# Mutating a nanobody against a SEC-C domain-containing protein

The target was a SEC-C domain-containing protein from a Spirochaetales bacterium, and the binder was a 117-residue nanobody.

Target sequence: MERGRKQRLSWKVNLYKGLQRLSSHDPSGALKFFQIALEACPVSERKELARILYFTGITLRKIGLYDSAVKSWNAARRVCRSPLYSTYVKRFSNEYGMARQAHPELDDWRAFYSIQIGKYLKTKKSHSFGTLAEQDMIRDLIFDAWQELIRSGRLLGKTAKEKLKEFHNHEIIFPYFFVPETIAMSLGQVERQRQGMRLCPCGSGLPFHLCCGRRQGGWSALGGKL

Starting nanobody: QVQLVESGGGLVQPGGSLRLSCAASRSISDFIYSGWYRQAPGKERESVASHFKGGRTYYADSVKGRFTISRDNAKNTVYLQMNSLKPEDTAVYYCTTQGMDSPPLSWGQGTQVTVSS

Structure prediction before any mutation:
């Protein structure tokens, strides 16, 4: 009884504080309160849970985190059906659950790139890029593979679901960086701080260190993986 | 983000030509996509021409054969050559790009093209 009442009061208060920050043009401050509200909101409060996710999406978009915003709205729609959430998803989301791009080929590229980056990083003990040069080299290799995939015609006429299967099944041979692990970890720490200001190559709108550069809980913590 | 500045718009007679330019604040050799869009008064913004890294191009049916998109990597500029202009081509023209590792599309502020007698 007392714990449940404190939890209800906590999430309602934090939702209110988040709305106050949002109306005061402080979306970064608002996000903090919405995150607390989301963690504390009982799963049985489906309408209010979806409402917190909806405002989280608005806040993320104002910060410039477009893919995270779309994931939050997709989560809101899954939690509670509403014309409002469906409208936001239709307007801003592609079929991969990422921010809709100006051209469908760009939607496909971003999905492919995100998958291949994930495959590469899983082969590394650190699960992260050590340098900007490494990241640029891997990006260029993935783009070369993308051009081959497009030229093959294997994506023509396929649905997004069928294309995802092709993207997951596509294997790229990546180079190794032959640096002792202890040295690589030290160099990677310094370079990761500098790299953390670069936007993530998956197209999430997040800085790399807050998205694909996080350990396994990156942007998936907001409701999805490809 | 990449800053984009469109230029080359203006008033032209039907049948005339214009070349639009879109200057980028950083190297366009890293762009996977460059495109031109237009928006006429009271209408939705529509794709006019697209250029993908690797050379593939797409054109709206209404401009196919008359418009050509191109890039000059040395000048960091995307062009739209518009020939045989019609009054229906009157619109604000927008340039957009996307880098291979940059998430949101960048848009220019637009340049007005008016085709009239």
């Amino acid at each position: 009884m007392e714990r449940g009442r404190k939890q209800r009061l906590s999430w309602k208060v934090n939702l209110y504080k988040g709305l106050q920050r949002l109306s005061s043009h402080d979306p970064s401050g608002a996000l903090k309160f919405f995150q607390i509200a989301l963690e504390a909101c009982p799963v049985s409060e489906r309408k209010e849970l979806a409402r917190i996710l909806y405002f989280t999406g608005i806040t993320l978009r104002k910060i410039g985190l477009y893919d995270s915003a779309v994931k939050s709205w997709n989560a809101a729609r899954r939690v509670c059906r509403s014309p409002l959430y469906s409208t936001y998803v239709k307007r801003f989301s592609n079929e991969y659950g990422m921010a809709r791009q100006a051209h469908p080929e760009l939607d496909d590229w971003r999905a492919f790139y995100s998958i291949q980056i994930g495959k590469y990083l899983k082969t590394k003990k650190s699960h992260s890029f050590g340098t900007l040069a490494e990241q640029d080299m891997i990006r260029d290799l993935i783009f070369d593979a993308w051009q081959e995939l497009i030229r093959s015609g294997r994506l023509l006429g396929k649905t997004a679901k069928e294309k995802l299967k092709e993207f997951h099944n596509h294997e790229i041979i990546f180079p190794y960086f032959f640096v002792p692990e202890t040295i690589a970890m030290s160099l990677g720490q310094v370079e990761r701080q500098r790299q953390g200001m670069r936007l993530c190559p998956c197209g999430s709108g997040l800085p790399f260190h807050l998205c694909c550069g996080r350990r396994q809980g990156g942007w998936s913590a907001l409701g999805g993986k490809l | 983000q990449v800053q984009l500045v469109e230029s080359g718009g203006g008033l032209v007679q039907p049948g005339g030509s214009l070349r639009l330019s879109c200057a980028a604040s950083r190297s366009i050799s890293d762009f996977i996509y460059s495109g031109w869009y237009r928006q006429a008064p009271g209408k939705e913004r529509e794709s006019v021409a697209s250029h993908f890294k690797g050379g593939r191009t797409y054109y709206a049916d209404s401009v196919k054969g008359r418009f050509t998109i191109s890039r000059d990597n040395a000048k960091n500029t995307v062009y739209l050559q518009m020939n045989s202009l019609k009054p229906e081509d009157t619109a604000v023209y927008y340039c957009t790009t996307q880098g291979m590792d940059s998430p949101p599309l960048s848009w220019g502020q637009g340049t007005q093209v008016t085709v009239s007698s």

The site was largely helical. One stretch of the target offered Gln101, Ala102 and His103 in a loop, followed by Glu105, Leu106 and Trp109 on a helix, while another helical stretch carried Arg139, Phe143 and Ile150. The nanobody met this surface with its three binding loops (CDR1 to CDR3) and its framework residue Tyr37.

Numbering is sequential along each chain and follows no antibody scheme. Each variant mutated the working design, meaning the best nanobody so far. All structures and binding effects here were computed, and none was measured.

## D30S/Q98N/P103R

In the binder, Asp30 of CDR1 grazed target Arg139, while Gln98 and Pro103 of CDR3 rested on target Leu106 and Leu199, respectively. The prediction for D30S/Q98N/P103R was impaired binding, so the starting nanobody remained the working design.

The new Asn98 added a hydrogen bond to target Gln101, but Arg103 sat near target Arg198, and binder Asp101 lost its salt bridge to target Arg139. Repulsion between the neighbouring arginines may have contributed, although the three mutations were not separated.

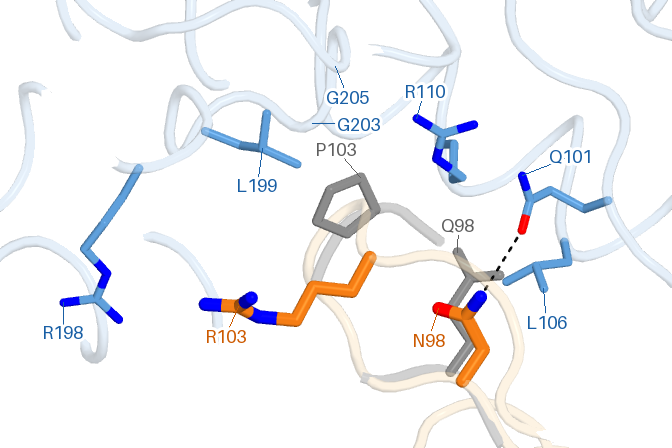
Q98N and P103R near target Gln101, Leu106, Arg198 and Leu199, with old side chains gray, new ones orange and target residues blue. In every panel, a dashed line is a polar contact in that particular model; the text counts only contacts that most of the models share.

## Y33L/Q98V/P103V

Binder Tyr33, in CDR1, lay against target His103 and Leu106. It was changed along with Gln98 and Pro103, the partners of target Leu106 and Leu199. With Y33L/Q98V/P103V installed, the nanobody was predicted to be an inferior binder.

Leu33 and Val98 kept the old contacts, but Val103 found no lasting partner. Binder Tyr37 lost its hydrogen bond to the backbone of target Ala102, and the salt bridge to target Arg139 disappeared again. No single mutation could be blamed.

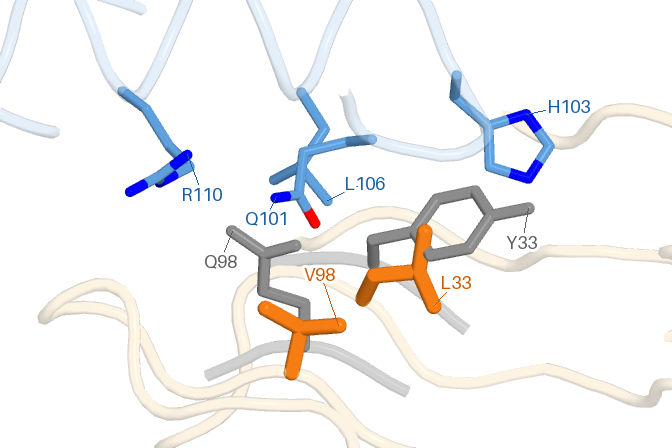
Y33L and Q98V beside target Gln101, His103, Leu106 and Arg110.

## M100L

Binder Met100, in CDR3, leaned on target Arg139 and Phe143. Binding was evaluated for M100L, which hurt predicted affinity.

Leu100 kept both partners and gained a backbone hydrogen bond to target Trp109, so the contacts did not explain the loss. Perhaps flexible, unbranched methionine fitted this surface more closely than leucine.

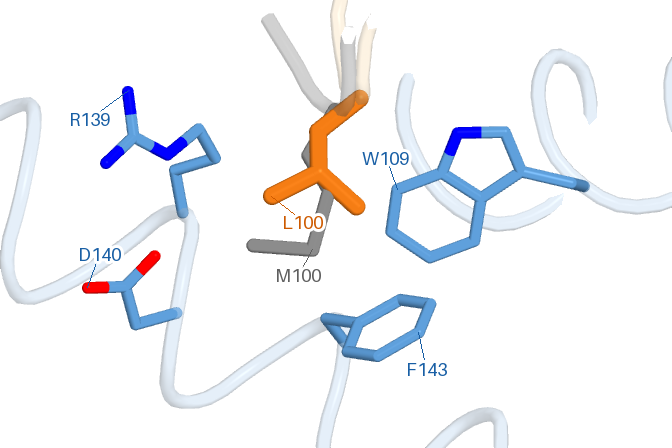
M100L among target Trp109, Arg139, Asp140 and Phe143.

## P103H

Here binder Pro103, which touched target Leu199, was changed alone. With P103H, the modelled nanobody appeared to bind about as tightly, and the mutation was not kept.

His103 only brushed target Gln101 and Leu199, suggesting that close packing by proline mattered little in this design.

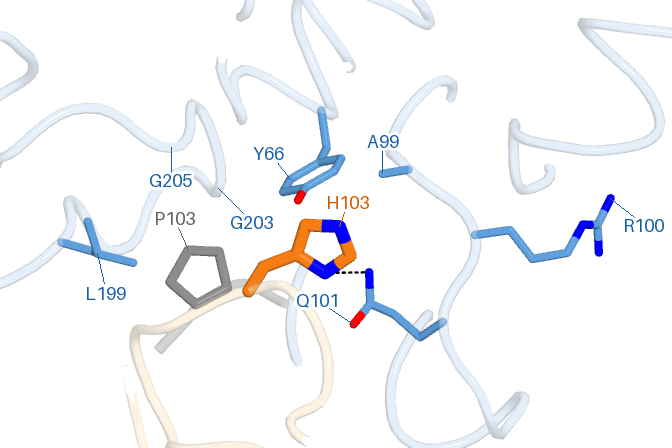
P103H near target Tyr66, Gln101 and Leu199.

## F31A/S34A

Neither Phe31 nor Ser34, in the binder's CDR1, made a persistent target contact. The prediction for F31A/S34A was essentially unaltered binding, and the working design stood.

The alanines also stayed clear of the target, although contacts shifted elsewhere. Binder Asp101 again lost its salt bridge to target Arg139, this time at no net cost, which made that loss a doubtful explanation for the earlier setbacks.

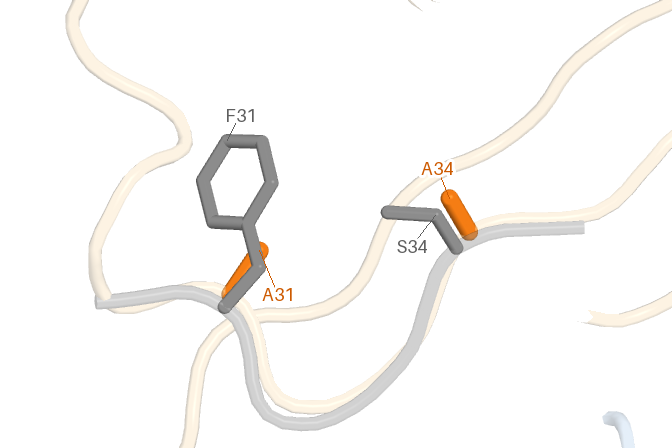
F31A and S34A, with no target residue close enough to be drawn.

## D30G/L105G

Binder Asp30 lightly touched target Arg139, and binder Leu105, in CDR3, sat against target Ala102. With D30G/L105G installed, the nanobody was predicted to be a superior binder and became the working design.

The glycines made almost no contact themselves, but three other binder residues gained packing: Ile32 with target Leu106, Met100 with target Trp109, and Asp101 with target Tyr113. Glycine removes bulk and permits more backbone angles, so one or both changes may have let the loops settle against the helices.

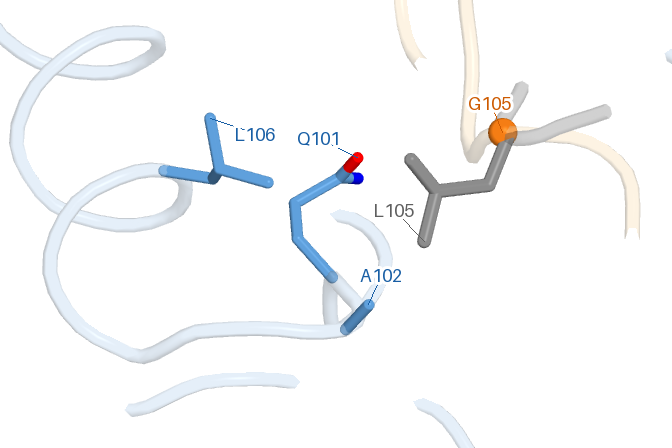
L105G beside target Gln101, Ala102 and Leu106.

## P104R

In the new working design, CDR3 residue Pro104 contacted target Tyr66, Ala99 and Gln101. Binding was computed for P104R, which helped, and the mutation was carried forward with both glycines.

Arg104 lay against target Tyr66 and also hydrogen-bonded to it. A long side chain with a polar tip can do both jobs, and this plausibly outweighed the nearby positive charge of target Arg61. The backbone of binder Pro103 also gained a hydrogen bond to target Gln101.

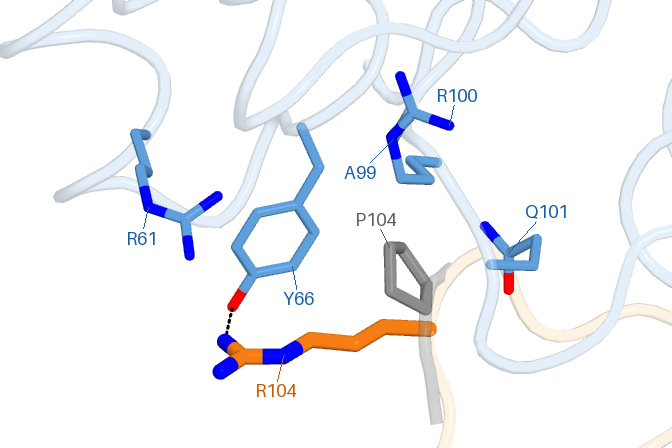
P104R near target Arg61, Tyr66, Ala99 and Gln101.

## G54E/P103W/R104M

Binder Gly54, in CDR2, skimmed target Gln147, while Pro103 and Arg104 held their hydrogen bonds to target Gln101 and Tyr66. With G54E/P103W/R104M, the modelled nanobody appeared to bind far less tightly.

Glu54 packed against target Gln147, and Trp103 spread across several target residues, including Tyr66, Arg110 and Leu199. However, Met104 lacked the hydrogen bond to target Tyr66, and binder Phe52, Arg56 and Tyr58 each lost a contact. The bulky tryptophan may have gained local packing at the expense of CDR2, though its effect was not isolated.

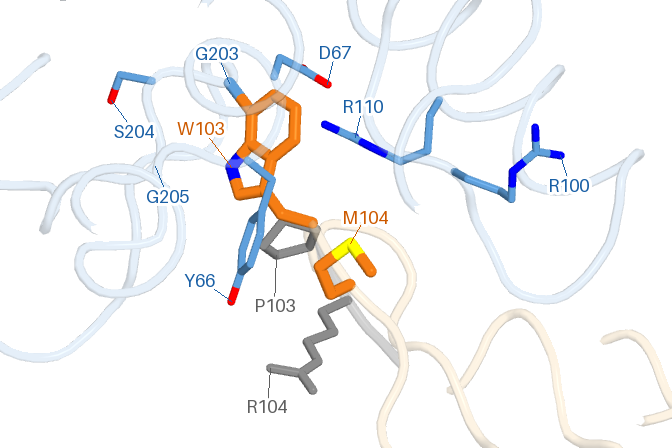
P103W and R104M near target Tyr66, Asp67, Arg110 and Gly203.

## S102W

Binder Ser102, in CDR3, hydrogen-bonded through its backbone to target Arg110. The prediction for S102W was weaker binding.

Trp102 lost that bond and scarcely reached the arginine, while binder Tyr58 slipped off target His103. A small residue probably allowed a backbone position that the large ring disturbed.

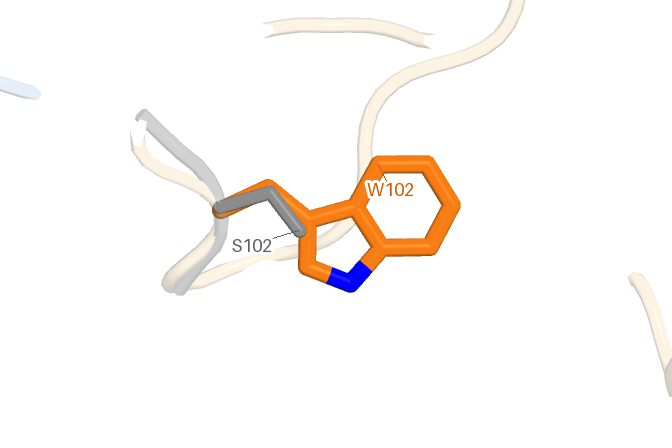
S102W, with no target residue close enough to be drawn.

## Y33F/F52Y

Binder Tyr33 and the CDR2 residue Phe52 both covered target His103 and Leu106, with Phe52 also reaching target Glu105. With Y33F/F52Y installed, the nanobody was predicted to be a far poorer binder.

In effect, a hydroxyl had moved from one ring to the other. Phe33 kept its partners, but Tyr52 lost target His103, and binder Tyr37 switched its hydrogen bond from target Ala102 to His103. Binder Arg56 and Tyr58 lost packing too. This aromatic cluster seemed sensitive to small changes, and either mutation could have been responsible.

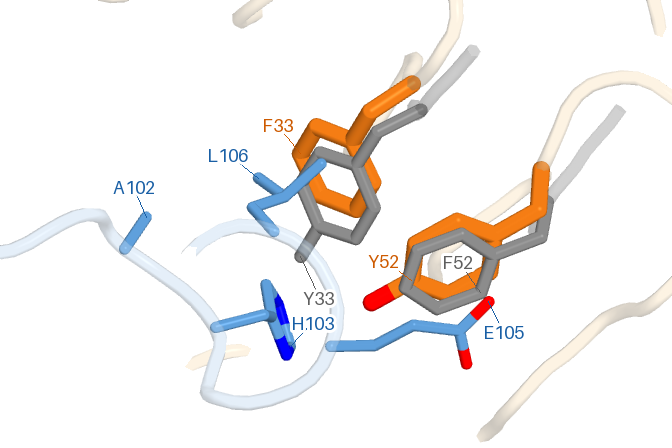
Y33F and F52Y around target Ala102, His103, Glu105 and Leu106.

## Y33H

Binder Tyr33, still against target His103 and Leu106, was next changed alone. Binding was computed for Y33H, which neither helped nor hurt appreciably, so tyrosine stayed.

His33 retained only target Leu106, which binder Ile32 now touched as well. A smaller polar ring was apparently an adequate substitute.

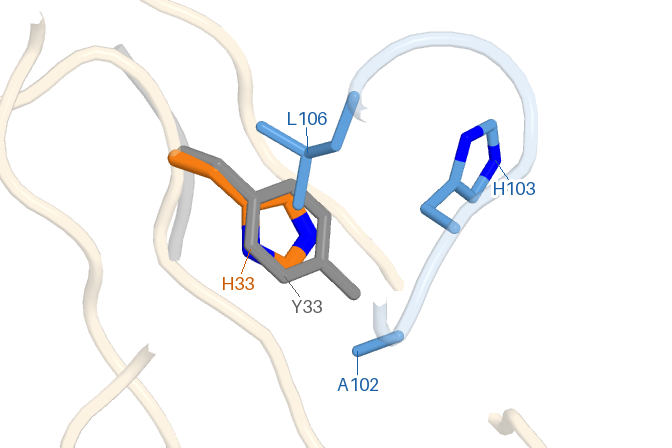
Y33H beside target Ala102, His103 and Leu106.

## Y33L

This variant replaced the same tyrosine, over target His103 and Leu106, with a branched aliphatic side chain. With Y33L, the modelled nanobody appeared to bind less tightly.

Leu33 reached both partners, but binder Phe52 lost target Leu106. Since histidine had been tolerated, a flat ring at position 33 may have helped to support neighbouring binder residues.

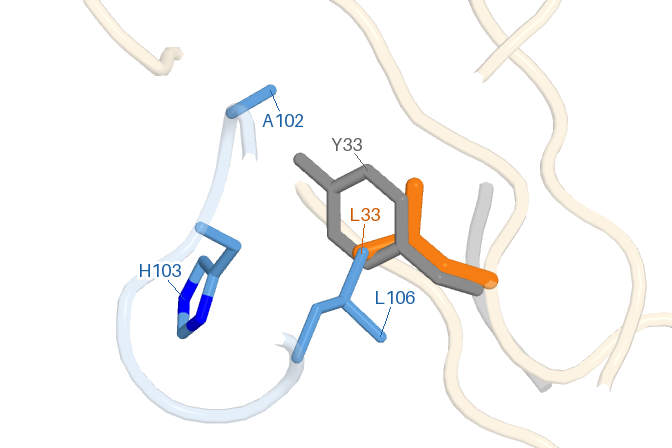
Y33L beside target Ala102, His103 and Leu106.

## Y58H

Binder Tyr58, in CDR2, rested on target His103 and hydrogen-bonded to target Glu105. The prediction for Y58H was little change in binding, and it was not adopted.

His58 lost the hydrogen bond and only grazed target His103. The bond may have been worth little, as often happens when water can satisfy the same groups.

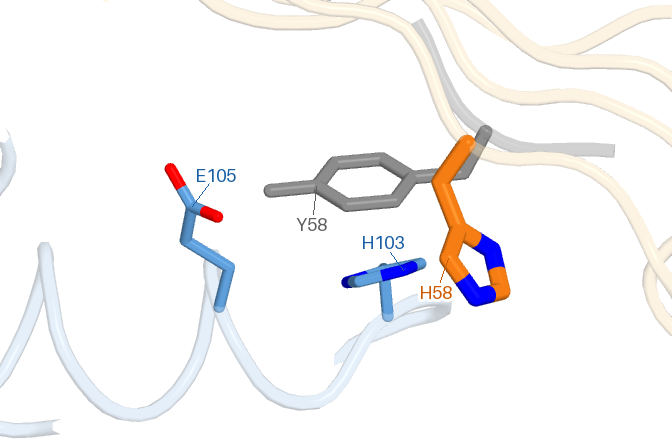
Y58H near target His103 and Glu105.

## Q98Y/P103E

Binder Gln98 touched target Leu106, and both it and the backbone of binder Pro103 hydrogen-bonded to target Gln101. With Q98Y/P103E installed, the nanobody was predicted to be a much worse binder.

The variant could not be placed reliably on the target, so its contacts were unknown. Added bulk or charge might have disrupted the bonds to target Gln101, but that remained conjecture.

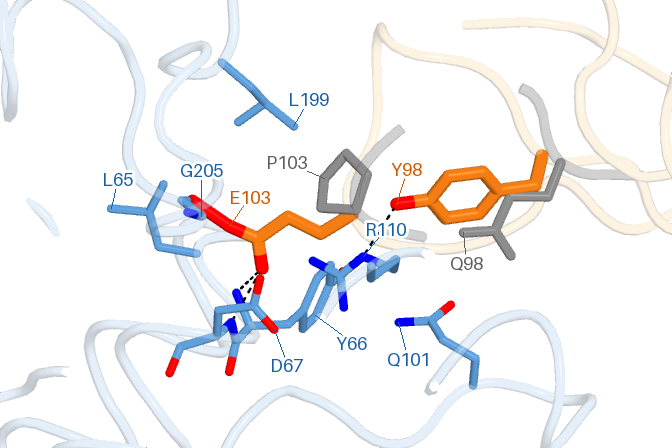
Q98Y and P103E with target Tyr66, Asp67, Gln101 and Arg110.

## I32D/Y33H/F52L

Binder Ile32, in CDR1, nestled against target Trp109 and Phe143, while Tyr33 and Phe52 covered the patch around target His103 and Leu106. Binding was evaluated for I32D/Y33H/F52L, which severely hurt predicted affinity.

No trustworthy binding arrangement emerged. Y33H alone had been neutral, so suspicion fell on the other mutations or the combination. Aspartate would be costly to bury against aromatic rings, and leucine would remove a flat packing face.

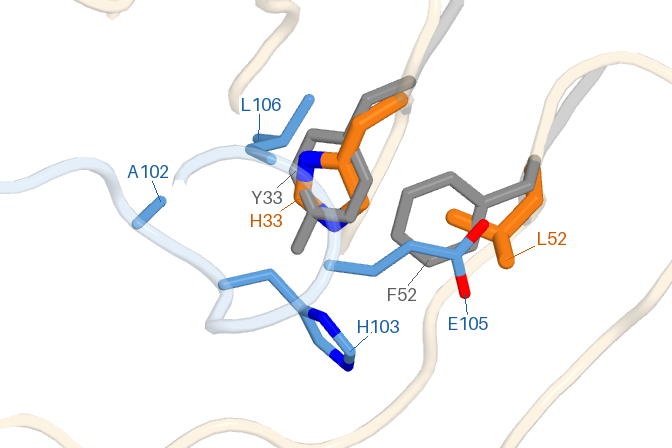
Y33H and F52L, laid onto the earlier design's pose, near target Ala102, His103, Glu105 and Leu106.

## F31L/I32M/D101L

Binder Phe31 had no stable target partner, Ile32 met target Trp109 and Phe143, and Asp101 in CDR3 lay against target Tyr113 and Arg139. With F31L/I32M/D101L, the modelled nanobody appeared to bind more tightly and became the working design.

Leu31 still made no lasting contact. Met32 kept both aromatic partners and added target Leu106, while Leu101 retained the aspartate's packing without its charge. Methionine's reach or leucine's nonpolar surface could have helped, but the gain belonged to the three mutations together.

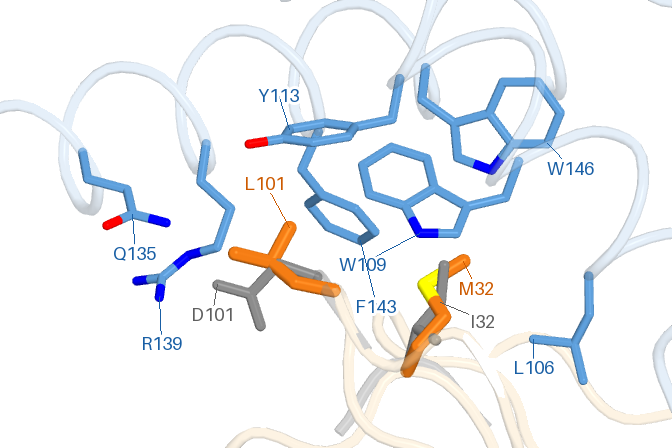
I32M and D101L among target Leu106, Trp109, Tyr113, Arg139 and Phe143.

## The final design

The best design carried D30G/F31L/I32M/D101L/P104R/L105G. It was predicted to bind far better than the starting nanobody, and its interface was modelled with confidence.

Final nanobody: QVQLVESGGGLVQPGGSLRLSCAASRSISGLMYSGWYRQAPGKERESVASHFKGGRTYYADSVKGRFTISRDNAKNTVYLQMNSLKPEDTAVYYCTTQGMLSPRGSWGQGTQVTVSS

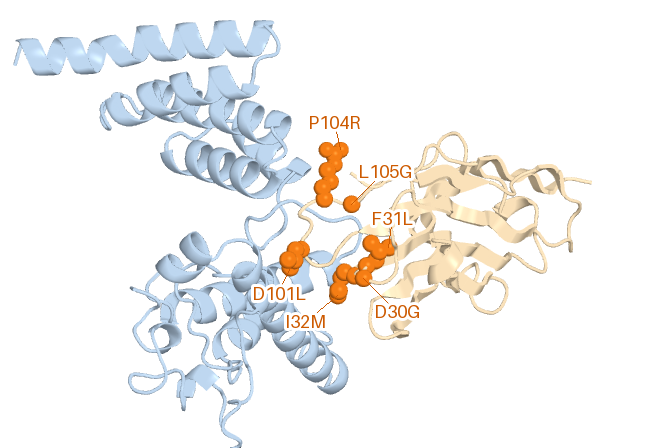
The whole final complex, with the target pale blue, the binder pale orange and side chains that differ from the start as orange spheres.

## What this target wants from a binder

The predictions favored nonpolar side chains across the target's helices: flexible methionines at binder positions 32 and 100 against target Trp109 and Phe143, and leucine at 101 against target Tyr113 and Arg139. Around target His103 and Leu106, they favored tyrosine or histidine at binder position 33 alongside Phe52, with binder Tyr37 bonded to the backbone of target Ala102.

In CDR3, the favored arrangement joined binder Gln98 and the Pro103 backbone to target Gln101, the backbone of the small Ser102 to target Arg110, and Arg104 to target Tyr66. Glycines at binder positions 30 and 105 were favored as a pair, while positions 31, 34 and 58 tolerated the replacements tried.

The predictions argued against leucine at binder position 33 or 100 and tryptophan at 102. They also disfavored combinations that altered binder Phe52 or Gln98, charged position 32, or put charge or tryptophan at 103, although those changes were never tested alone.